# Reshaping a Minibinder Against an Aminoglycoside Acetyltransferase

Our target today is a bacterial aminoglycoside 6'-acetyltransferase.

Target sequence: MHIITLETSDHEARTAAALLLVEGFRDFAPQTWPDLQSAQSEVEEALDPAKICRVAYDEAGQLVGWIGALELYPGHVWELHPLVVRRSHQRQGVGRALVHDLERQVVARGGSTIFLGTDDEAGLTSLAGVDLYPDVSGYIAAIRNVRDHPYAFYQRCGFVIVGLVPDANGFGKPDILMAKRVA

Starting minibinder sequence: SKERTFLVEENDDFILQLVIFEDIDGHDMAAILSYDKKTGLREFVIVKKLTEDMELTFNFRGKKYTVDVKAN

Here is the predicted structure of the unmutated complex.
Amino acid sequence: MHIITLETSDHEARTAAALLLVEGFRDFAPQTWPDLQSAQSEVEEALDPAKICRVAYDEAGQLVGWIGALELYPGHVWELHPLVVRRSHQRQGVGRALVHDLERQVVARGGSTIFLGTDDEAGLTSLAGVDLYPDVSGYIAAIRNVRDHPYAFYQRCGFVIVGLVPDANGFGKPDILMAKRVA
Amino acid sequence: SKERTFLVEENDDFILQLVIFEDIDGHDMAAILSYDKKTGLREFVIVKKLTEDMELTFNFRGKKYTVDVKAN
């Protein structure tokens, strides 16, 4: 596996990165990819010269994941967005390798913190469907990963929960805010 | 802007399709897309820029495929 910067001249890689955003289990017609245009726009935004965009290739030369990041707080903090791993290659260290590569990229640019939000729209944590006010910190302390929510993966990568945004996507659908010191 | 879809193989387990479409910059792309009929999983197998007639060779579920792709 090797990780490199996604270049604007690499149209095949840009398209593969967009296709990874729309892969998965869907309840729509098997022959269509209804979100592809939106996914292509997201990849285009990630190619901003001020941002980081890294792609992972397997030994067969297939693009199997990618990670993006953008500056916050005049470059002291970088927001991780997105992290995408091909479902057939999940649980094989690709996501961890992409996160570790991003840490090196952030440190090289003078950043000291990686920040992310990972929301719970699908009811995967103990926070789902709950009125979190007023004791938000108590709910953070008691959080449980009920159905394999990504926050646990980020904890294994050394991230800590630093906050919540209650009801970020409607009642009972919070955003979980996480950060990691990298320098 | 006009997507074209061609069947490569369909059986009880999966659908494998060739899809020709434009990327955001107007370049023609050829992709092999798979759909697993048992799990509902969609994945791309390969994507290549389409500038002239070409032959796509790839492996899918232990079988080697060769698919002719027309640029026009």
């Amino acid at each position: 596996m090797h990780i490199i910067t996604l270049e604007t001249s690499d149209h095949e890689a840009r398209t593969a990165a967009a296709l990874l955003l729309v892969e998965g289990f869907r309840d729509f017609a098997p022959q269509t990819w209804p979100d592809l245009q939106s996914a292509q726009s997201e990849v285009e935004e990630a190619l901003d010269p001020a941002k980081i965009c890294r792609v992972a290739y397997d030994e067969a030369g297939q693009l199997v994941g990618w990670i993006g990041a953008l500056e916050l707080y005049p470059g002291h903090v970088w927001e991780l967005h997105p992290l995408v791993v091909r479902r057939s290659h999940q649980r094989q260290g690709v996501g961890r390798a992409l996160v570790h590569d991003l840490e090196r990229q952030v440190v090289a640019r003078g950043g000291s913190t990686i920040f992310l939000g990972t929301d719970d729209e699908a009811g995967l944590t103990s926070l789902a469907g709950v009125d979190l006010y007023p004791d938000v910190s108590g709910y953070i302390a008691a959080i449980r990963n009920v159905r394999d929510h990504p926050y646990a993966f980020y904890q294994r990568c050394g991230f800590v929960i630093v906050g919540l945004v209650p009801d970020a996507n409607g009642f009972g659908k919070p955003d979980i805010l996480m950060a990691k010191r990298v320098a | 802007s006009k997507e074209r879809t061609f069947l490569v193989e369909e059986n009880d387990d999966f659908i494998l399709q060739l899809v020709i479409f434009e990327d955001i910059d107007g370049h023609d792309m050829a992709a092999i897309l798979s759909y697993d009929k048992k799990t509902g999983l969609r994945e791309f197998v390969i994507v290549k820029k389409l500038t002239e007639d070409m032959e796509l060779t790839f492996n899918f579920r232990g079988k080697k495929y060769t698919v002719d792709v027309k640029a026009n």

Everything that follows, structures and binding outcomes alike, comes from computation and not from the bench.

## 1. M29S + F44M

Let's start with M29S + F44M, in binder strands 3 and 4. This variant ranks far worse than the parent sequence, which stays as it is. In the parent, M29 packs against the target's H11, while F44 sits among A16, L19, L20, E23 and R86 and forms backbone hydrogen bonds to E23 and R86. For the variant, the model settles on no trustworthy placement, so there are no new contacts to read. Plausibly, losing nonpolar surface at 29 and an aromatic ring at 44 both hurt, but the pair can't be separated.

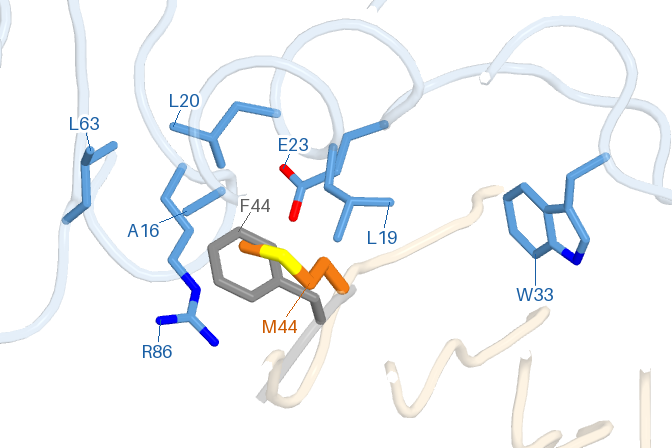
F44M, with the old side chain in gray, the new one in orange and target residues A16, L19, L20, E23, W33, L63 and R86 in blue. Only one of the repeated predictions is pictured each time, with dashes for its possible hydrogen bonds; only those that persist from model to model count as bonds in the text.

## 2. H27N + L41Y

Next come H27N in strand 3 and L41Y in strand 4. The variant is predicted to bind better, and both substitutions carry forward into the parent sequence. H27 only packed on the target's H11; N27 keeps that packing and adds a hydrogen bond. L41 packed on G24, F25 and R87. Y41 gives up F25 but keeps the other two, and gains a hydrogen bond to R87. A likely reason is that both new side chains can pair packing with polar contact, though we can't say how much each contributes.

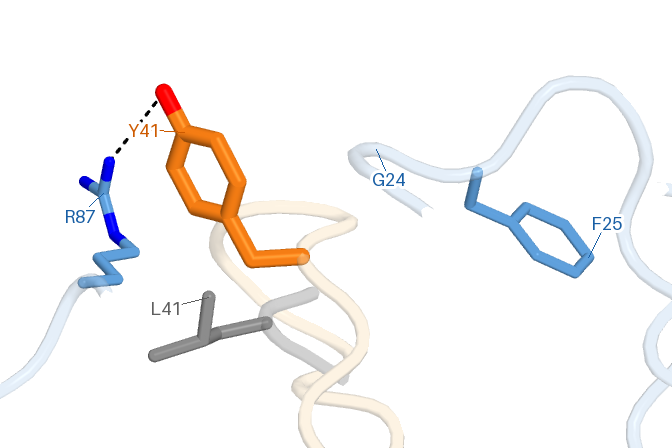
L41Y beside target residues G24, F25 and R87.

## 3. N27D + Y35W

Now N27D + Y35W, both in strand 3. This one ranks worse, and the parent sequence is kept. D27 on the binder still hydrogen-bonds to the target's H11 but no longer packs on it. The tryptophan at 35 trades the parent tyrosine's contact with the target's F28 for one with the target's D27. Elsewhere, binder D23 gains a hydrogen bond to H11, and K48 gains packing and a salt bridge with E12. Those gains should help on paper, so the contacts don't fully explain the result. Swapping an aromatic neighbor for a charged one at position 35 may be part of it.

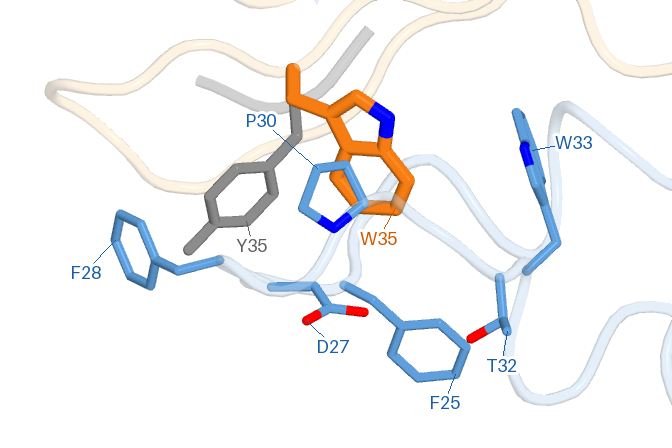
Y35W, drawn with target residues F25, D27, F28, P30, T32 and W33.

## 4. E43R + F44Q

Here are two neighbors in strand 4: E43R + F44Q. The variant is predicted to bind far worse, so the parent sequence stands. E43 lies lightly against the target's W33, R86, R87 and S88. F44 packs on A16, L19, L20 and R86, with a backbone hydrogen bond to R86. Once again the variant has no dependable modelled pose. The chemistry suggests two problems: an arginine at 43 brings positive charge toward R86 and R87, and glutamine is a polar replacement for a ring in a largely nonpolar pocket. Either could matter, and the trial doesn't tell us which does.

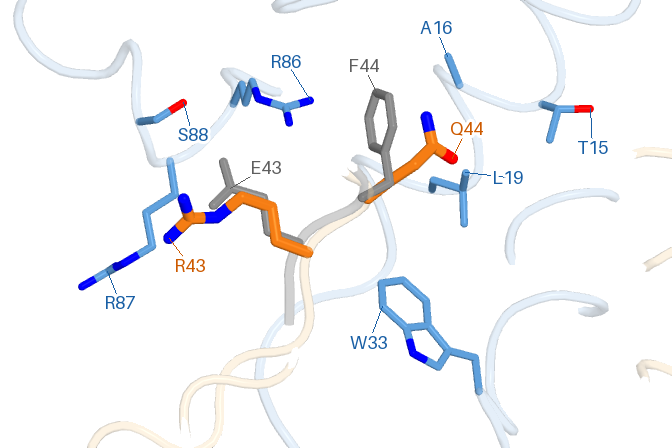
F44Q and E43R, laid onto the earlier design's pose, with target residues T15, A16, L19, W33, R86, R87 and S88.

## 5. E3F + K49Y

We move to the edges with E3F, in a loop, and K49Y, in strand 4. The variant ranks far worse, and the parent sequence doesn't change. F3 now packs on the target's W33, where E3 had only light contact with Q31, T32 and W33. Y49 keeps its backbone hydrogen bond to E12 and packs on both H11 and E12. Meanwhile, I15 loses P30 and L33 loses W33, although I24 gains Q40 and D25 moves out of the reach of like-charged E44. Removing a positive charge beside E12 may be unfavorable, but the contacts don't account for so large a drop.

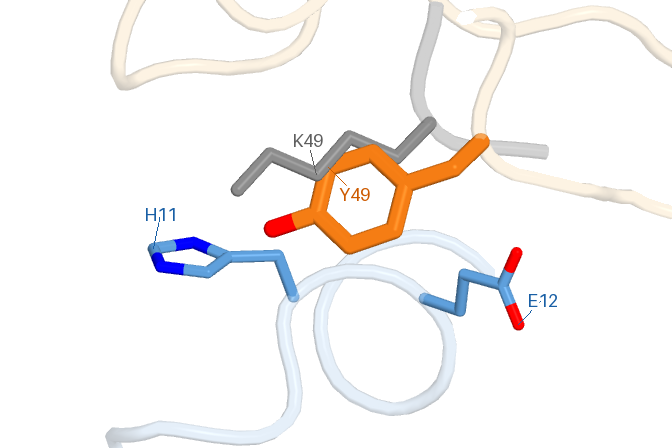
K49Y near target residues H11 and E12.

## 6. F44Y + K49R

Positions 44 and 49 return, this time as F44Y + K49R. The variant is predicted to bind better, and both substitutions join the parent sequence. The pose shifts. Y44 packs on the target's L19 and E23, no longer touching A16, L20 or R86 and losing the backbone hydrogen bond to R86. R49 keeps its packing on E12 and its backbone hydrogen bond there. Elsewhere, I24 gains Q40, while I15 loses P30 and both L33 and R42 lose W33. R42 also gains packing and a salt bridge with E23, and that new charge pairing is a reasonable candidate for the improvement.

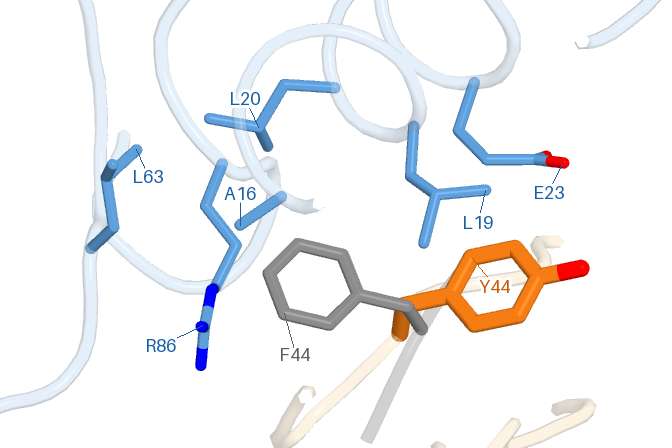
F44Y with target residues A16, L19, L20, E23, L63 and R86.

## 7. V45Y + K48E

Still in strand 4, we look at V45Y + K48E. It ranks far worse, leaving the parent sequence in place. V45 makes a backbone hydrogen bond to the target's R86; Y45 loses it and only grazes Q62 and R86. K48 packs on E12 and forms a salt bridge with it, whereas E48 places a second negative charge nearby. Replacing attraction with repulsion is a sensible partial explanation, but the tyrosine came along too, so the blame stays shared.

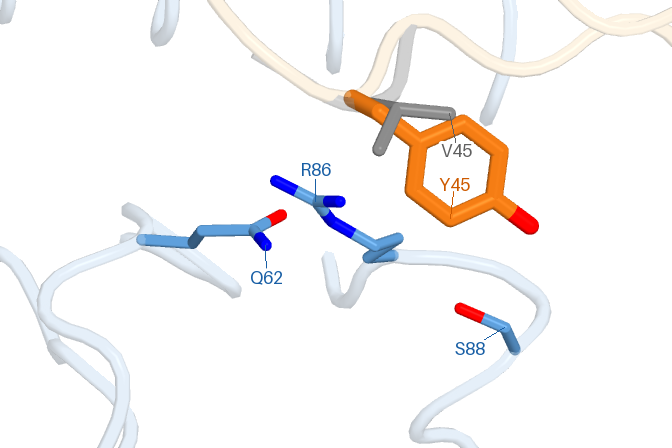
V45Y beside target residues Q62, R86 and S88.

## 8. R42N + I46A

Two more strand 4 residues change in R42N + I46A. Predicted binding is far worse, and the parent sequence holds. R42 packs on E23 and R26 and has a salt bridge with E23, despite lying close to like-charged R26. N42 merely brushes both. I46 packs on Q62, and A46 hardly reaches it. Y44 gains a backbone hydrogen bond to E23, while V45 loses its own to R86. The simplest inference is that an uncharged residue at 42 gives up the salt bridge and a smaller one at 46 gives up packing.

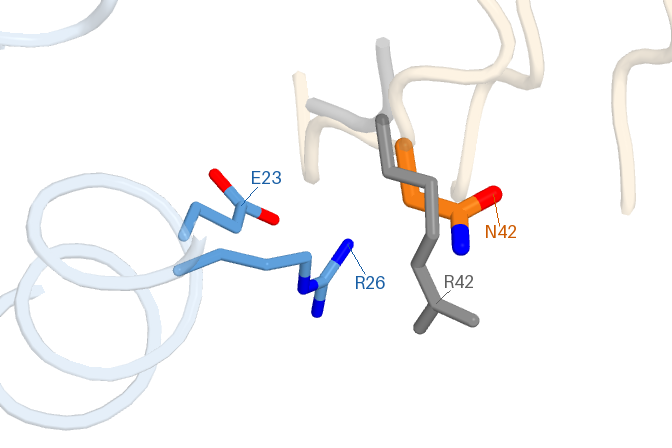
R42N near target residues E23 and R26.

## 9. K48R + R49Q

Our next pair is K48R + R49Q. This variant ranks about level with the parent sequence, which is retained. R48 still packs on the target's E12 but lacks the salt bridge K48 had. Q49 preserves everything R49 did: packing on E12 and a backbone hydrogen bond to it. Since the backbone makes that bond, it can survive a change of side chain, which may be why position 49 accepts glutamine here.

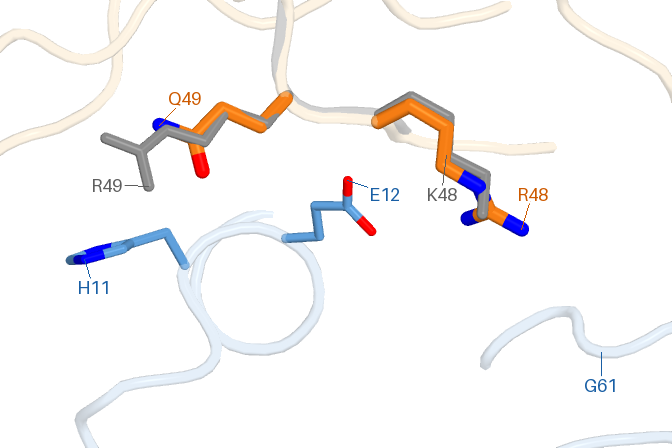
R49Q and K48R around target residues H11, E12 and G61.

## 10. D23S + E43D

In strands 2 and 4 we have D23S + E43D. The variant is predicted to bind worse, so the parent sequence continues. D23 has only light contact with H11, T15 and Q40, and S23 keeps just the touch on Q40. At 43, glutamate packs on R86 and hydrogen-bonds to S88, including its backbone. Aspartate forms a salt bridge with R86 but loses the S88 bonds, perhaps because its side chain is shorter. The pose also shifts: R42 loses its salt bridge with E23, while I15 gains P30, N27 gains packing on H11 and M29 gains E12.

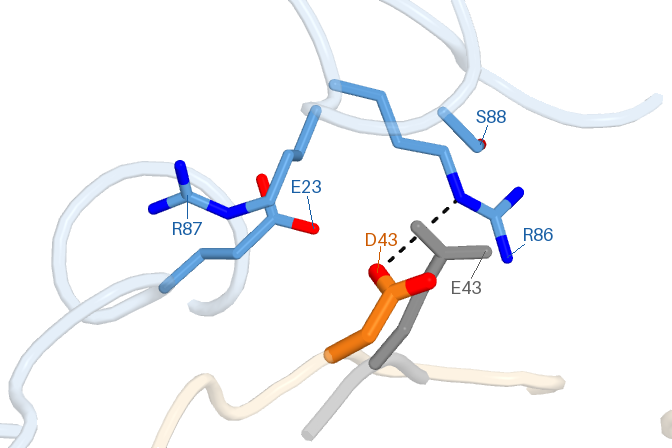
E43D with target residues E23, R86, R87 and S88.

## 11. I24P + I46V

Consider I24P, in a loop, with I46V in strand 4. Predicted binding is about the same, and the parent sequence is unchanged. I24 packs on the target's Q40 and E44; P24 packs on L36, Q37 and Q40. V46 loses the steady contact with Q62. D23 gains a hydrogen bond to T15 and D25 one to Q40, but N27 loses its bond to H11 and R42 its packing on E23. Gains and losses seem roughly to offset each other.

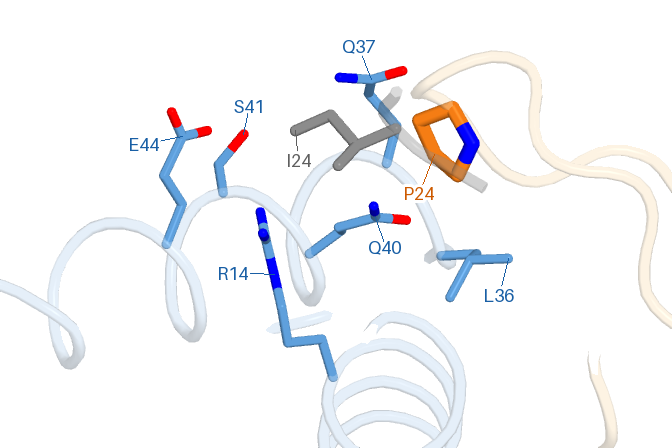
I24P among target residues R14, L36, Q37, Q40, S41 and E44.

## 12. V45Y + K48D

V45Y comes back, now as V45Y + K48D. This variant ranks far worse, and the parent sequence stays. Y45 again loses the backbone hydrogen bond to R86, touching Q62, R86 and S88 only lightly. D48 replaces a salt bridge with E12 by a like charge. M29 also loses T15, although E43 gains packing on S88 and I46 a backbone hydrogen bond to Q62. Negative charge beside E12 is again the plainest suspect, but tyrosine at 45 has accompanied it both times.

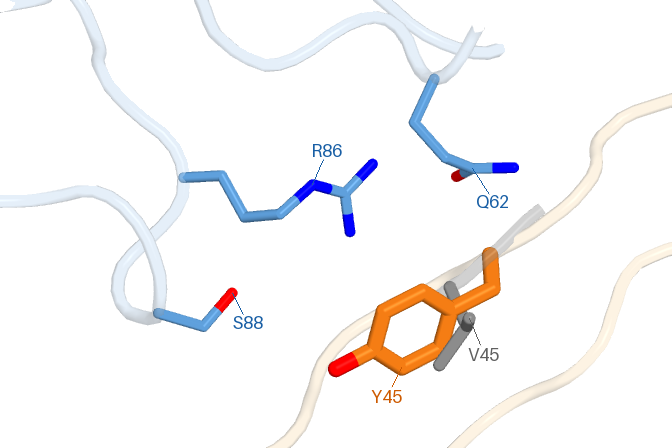
V45Y, this time from the pairing with K48D, near target residues Q62, R86 and S88.

## 13. A31V + L50Y

Neither residue in A31V + L50Y has a steady target contact beforehand; one is in strand 3, the other in a loop. The variant is predicted to bind better, and both substitutions enter the parent sequence. V31 now packs on the target's L19, while Y50 still makes no steady contact. D25 and N27 gain packing on H11, and M29 moves from H11 and T15 to E12; I24 loses Q40. The added nonpolar contact at 31 offers a modest reason, though L50Y can't be ruled out as a contributor.

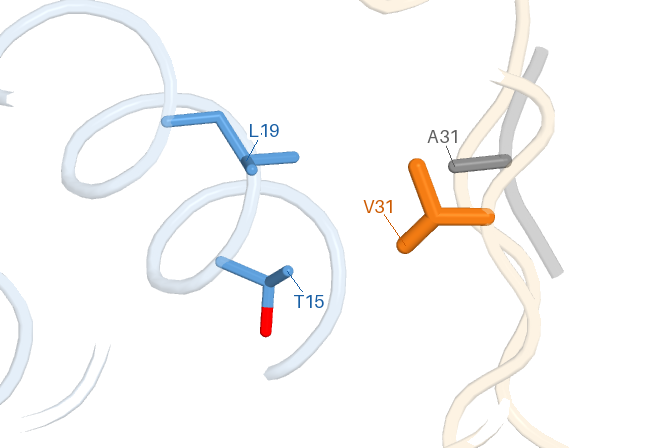
A31V beside target residues T15 and L19.

## 14. R42K + Y44S

Back in strand 4, we meet R42K + Y44S. It ranks worse, and the parent sequence is kept. In this parent, R42 only brushes E23, while Y44 packs on A16, L19, L20 and Q62, hydrogen-bonds to the backbone of L63, and makes a backbone hydrogen bond to R86. S44 retains L19 and the R86 bond and adds hydrogen bonds to E23, but loses the rest. K42 gains a salt bridge with the target's D27, packing on D27 and P30, and a hydrogen bond to the backbone of T32. Those gains evidently don't compensate in the prediction, perhaps because serine is too small to replace the tyrosine's packing.

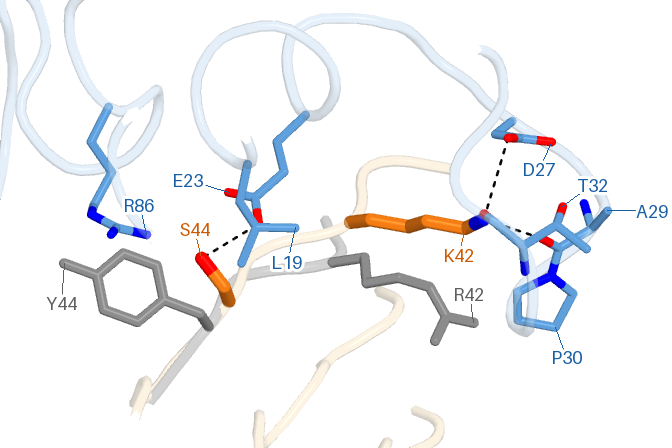
Y44S and R42K with target residues L19, E23, D27, A29, P30, T32 and R86.

## 15. I24F + K48R

Now the loop residue changes again, in I24F + K48R. The variant ranks about equal to the parent sequence, which remains. I24 packs only on E44, whereas F24 reaches Q37, Q40, S41 and E44. R48 forms a salt bridge with E12, where K48 had only light contact. More contacts bring no predicted gain, and the contacts themselves don't say why.

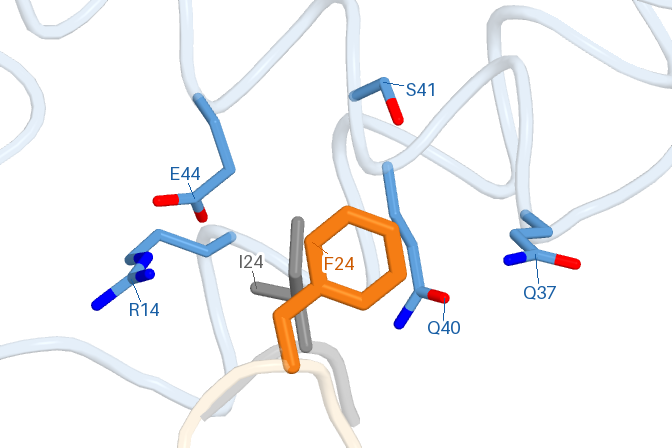
I24F near target residues R14, Q37, Q40, S41 and E44.

## 16. D23T + R42Y

Finally, D23T + R42Y. Predicted binding is essentially unchanged, so the parent sequence stands. T23 still lightly touches T15 and Q40 but not H11. Y42 packs on the target's R26, where R42 only grazed E23. E3 gains a salt bridge and T5 a hydrogen bond with R26, and I15 packs on F28; D25 loses H11 and M29 loses E12. With little contact at 42 to begin with, there was perhaps little to lose.

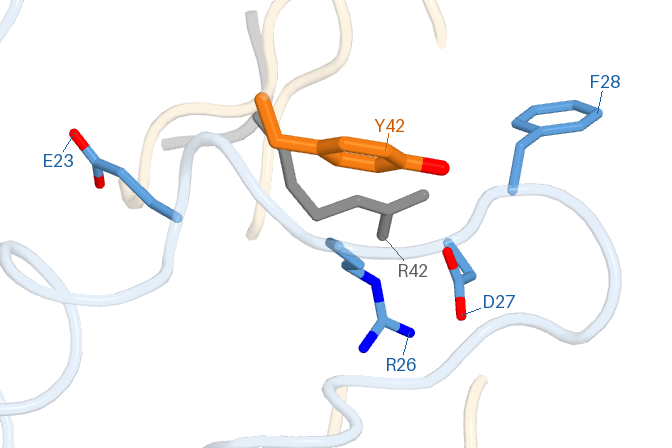
R42Y with target residues E23, R26, D27 and F28.

## The final design

The best design overall carries H27N, A31V, L41Y, F44Y, K49R and L50Y, and ranks far better than the starting sequence.

Final minibinder sequence: SKERTFLVEENDDFILQLVIFEDIDGNDMAVILSYDKKTGYREYVIVKRYTEDMELTFNFRGKKYTVDVKAN

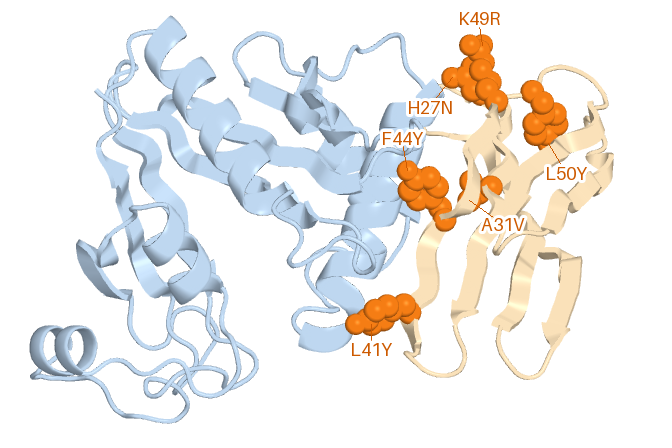
The whole final complex, with the target in pale blue, the binder in pale orange and the side chains that differ from the start as orange spheres.

## What this target wants from a binder

The predictions favor a large aromatic at 44, set against the target's A16, L19 and L20. Tyrosine appears in the best design, and the variants with methionine, glutamine or serine all rank lower, though each had a partner substitution.

Around that center, the predictions favor glutamate at 43, facing R86 and S88; tyrosine at 41, near R87; asparagine at 27, near H11; and a small nonpolar valine at 31, against L19. Keep a positive charge at 48, near E12: lysine and arginine both serve, while acids there coincide with large predicted losses, always alongside V45Y. Valine is therefore the safer choice at 45.

Some positions are more forgiving. Isoleucine, proline and phenylalanine rank similarly at 24, as do arginine and glutamine at 49. At 42 the answer depends on the surroundings: losing arginine coincides with a large drop when it pairs with E23, but not when it barely touches the target.

Above all, avoid shrinking the central aromatic or placing negative charge beside E12, and don't count contacts alone: several variants gained them without any predicted benefit.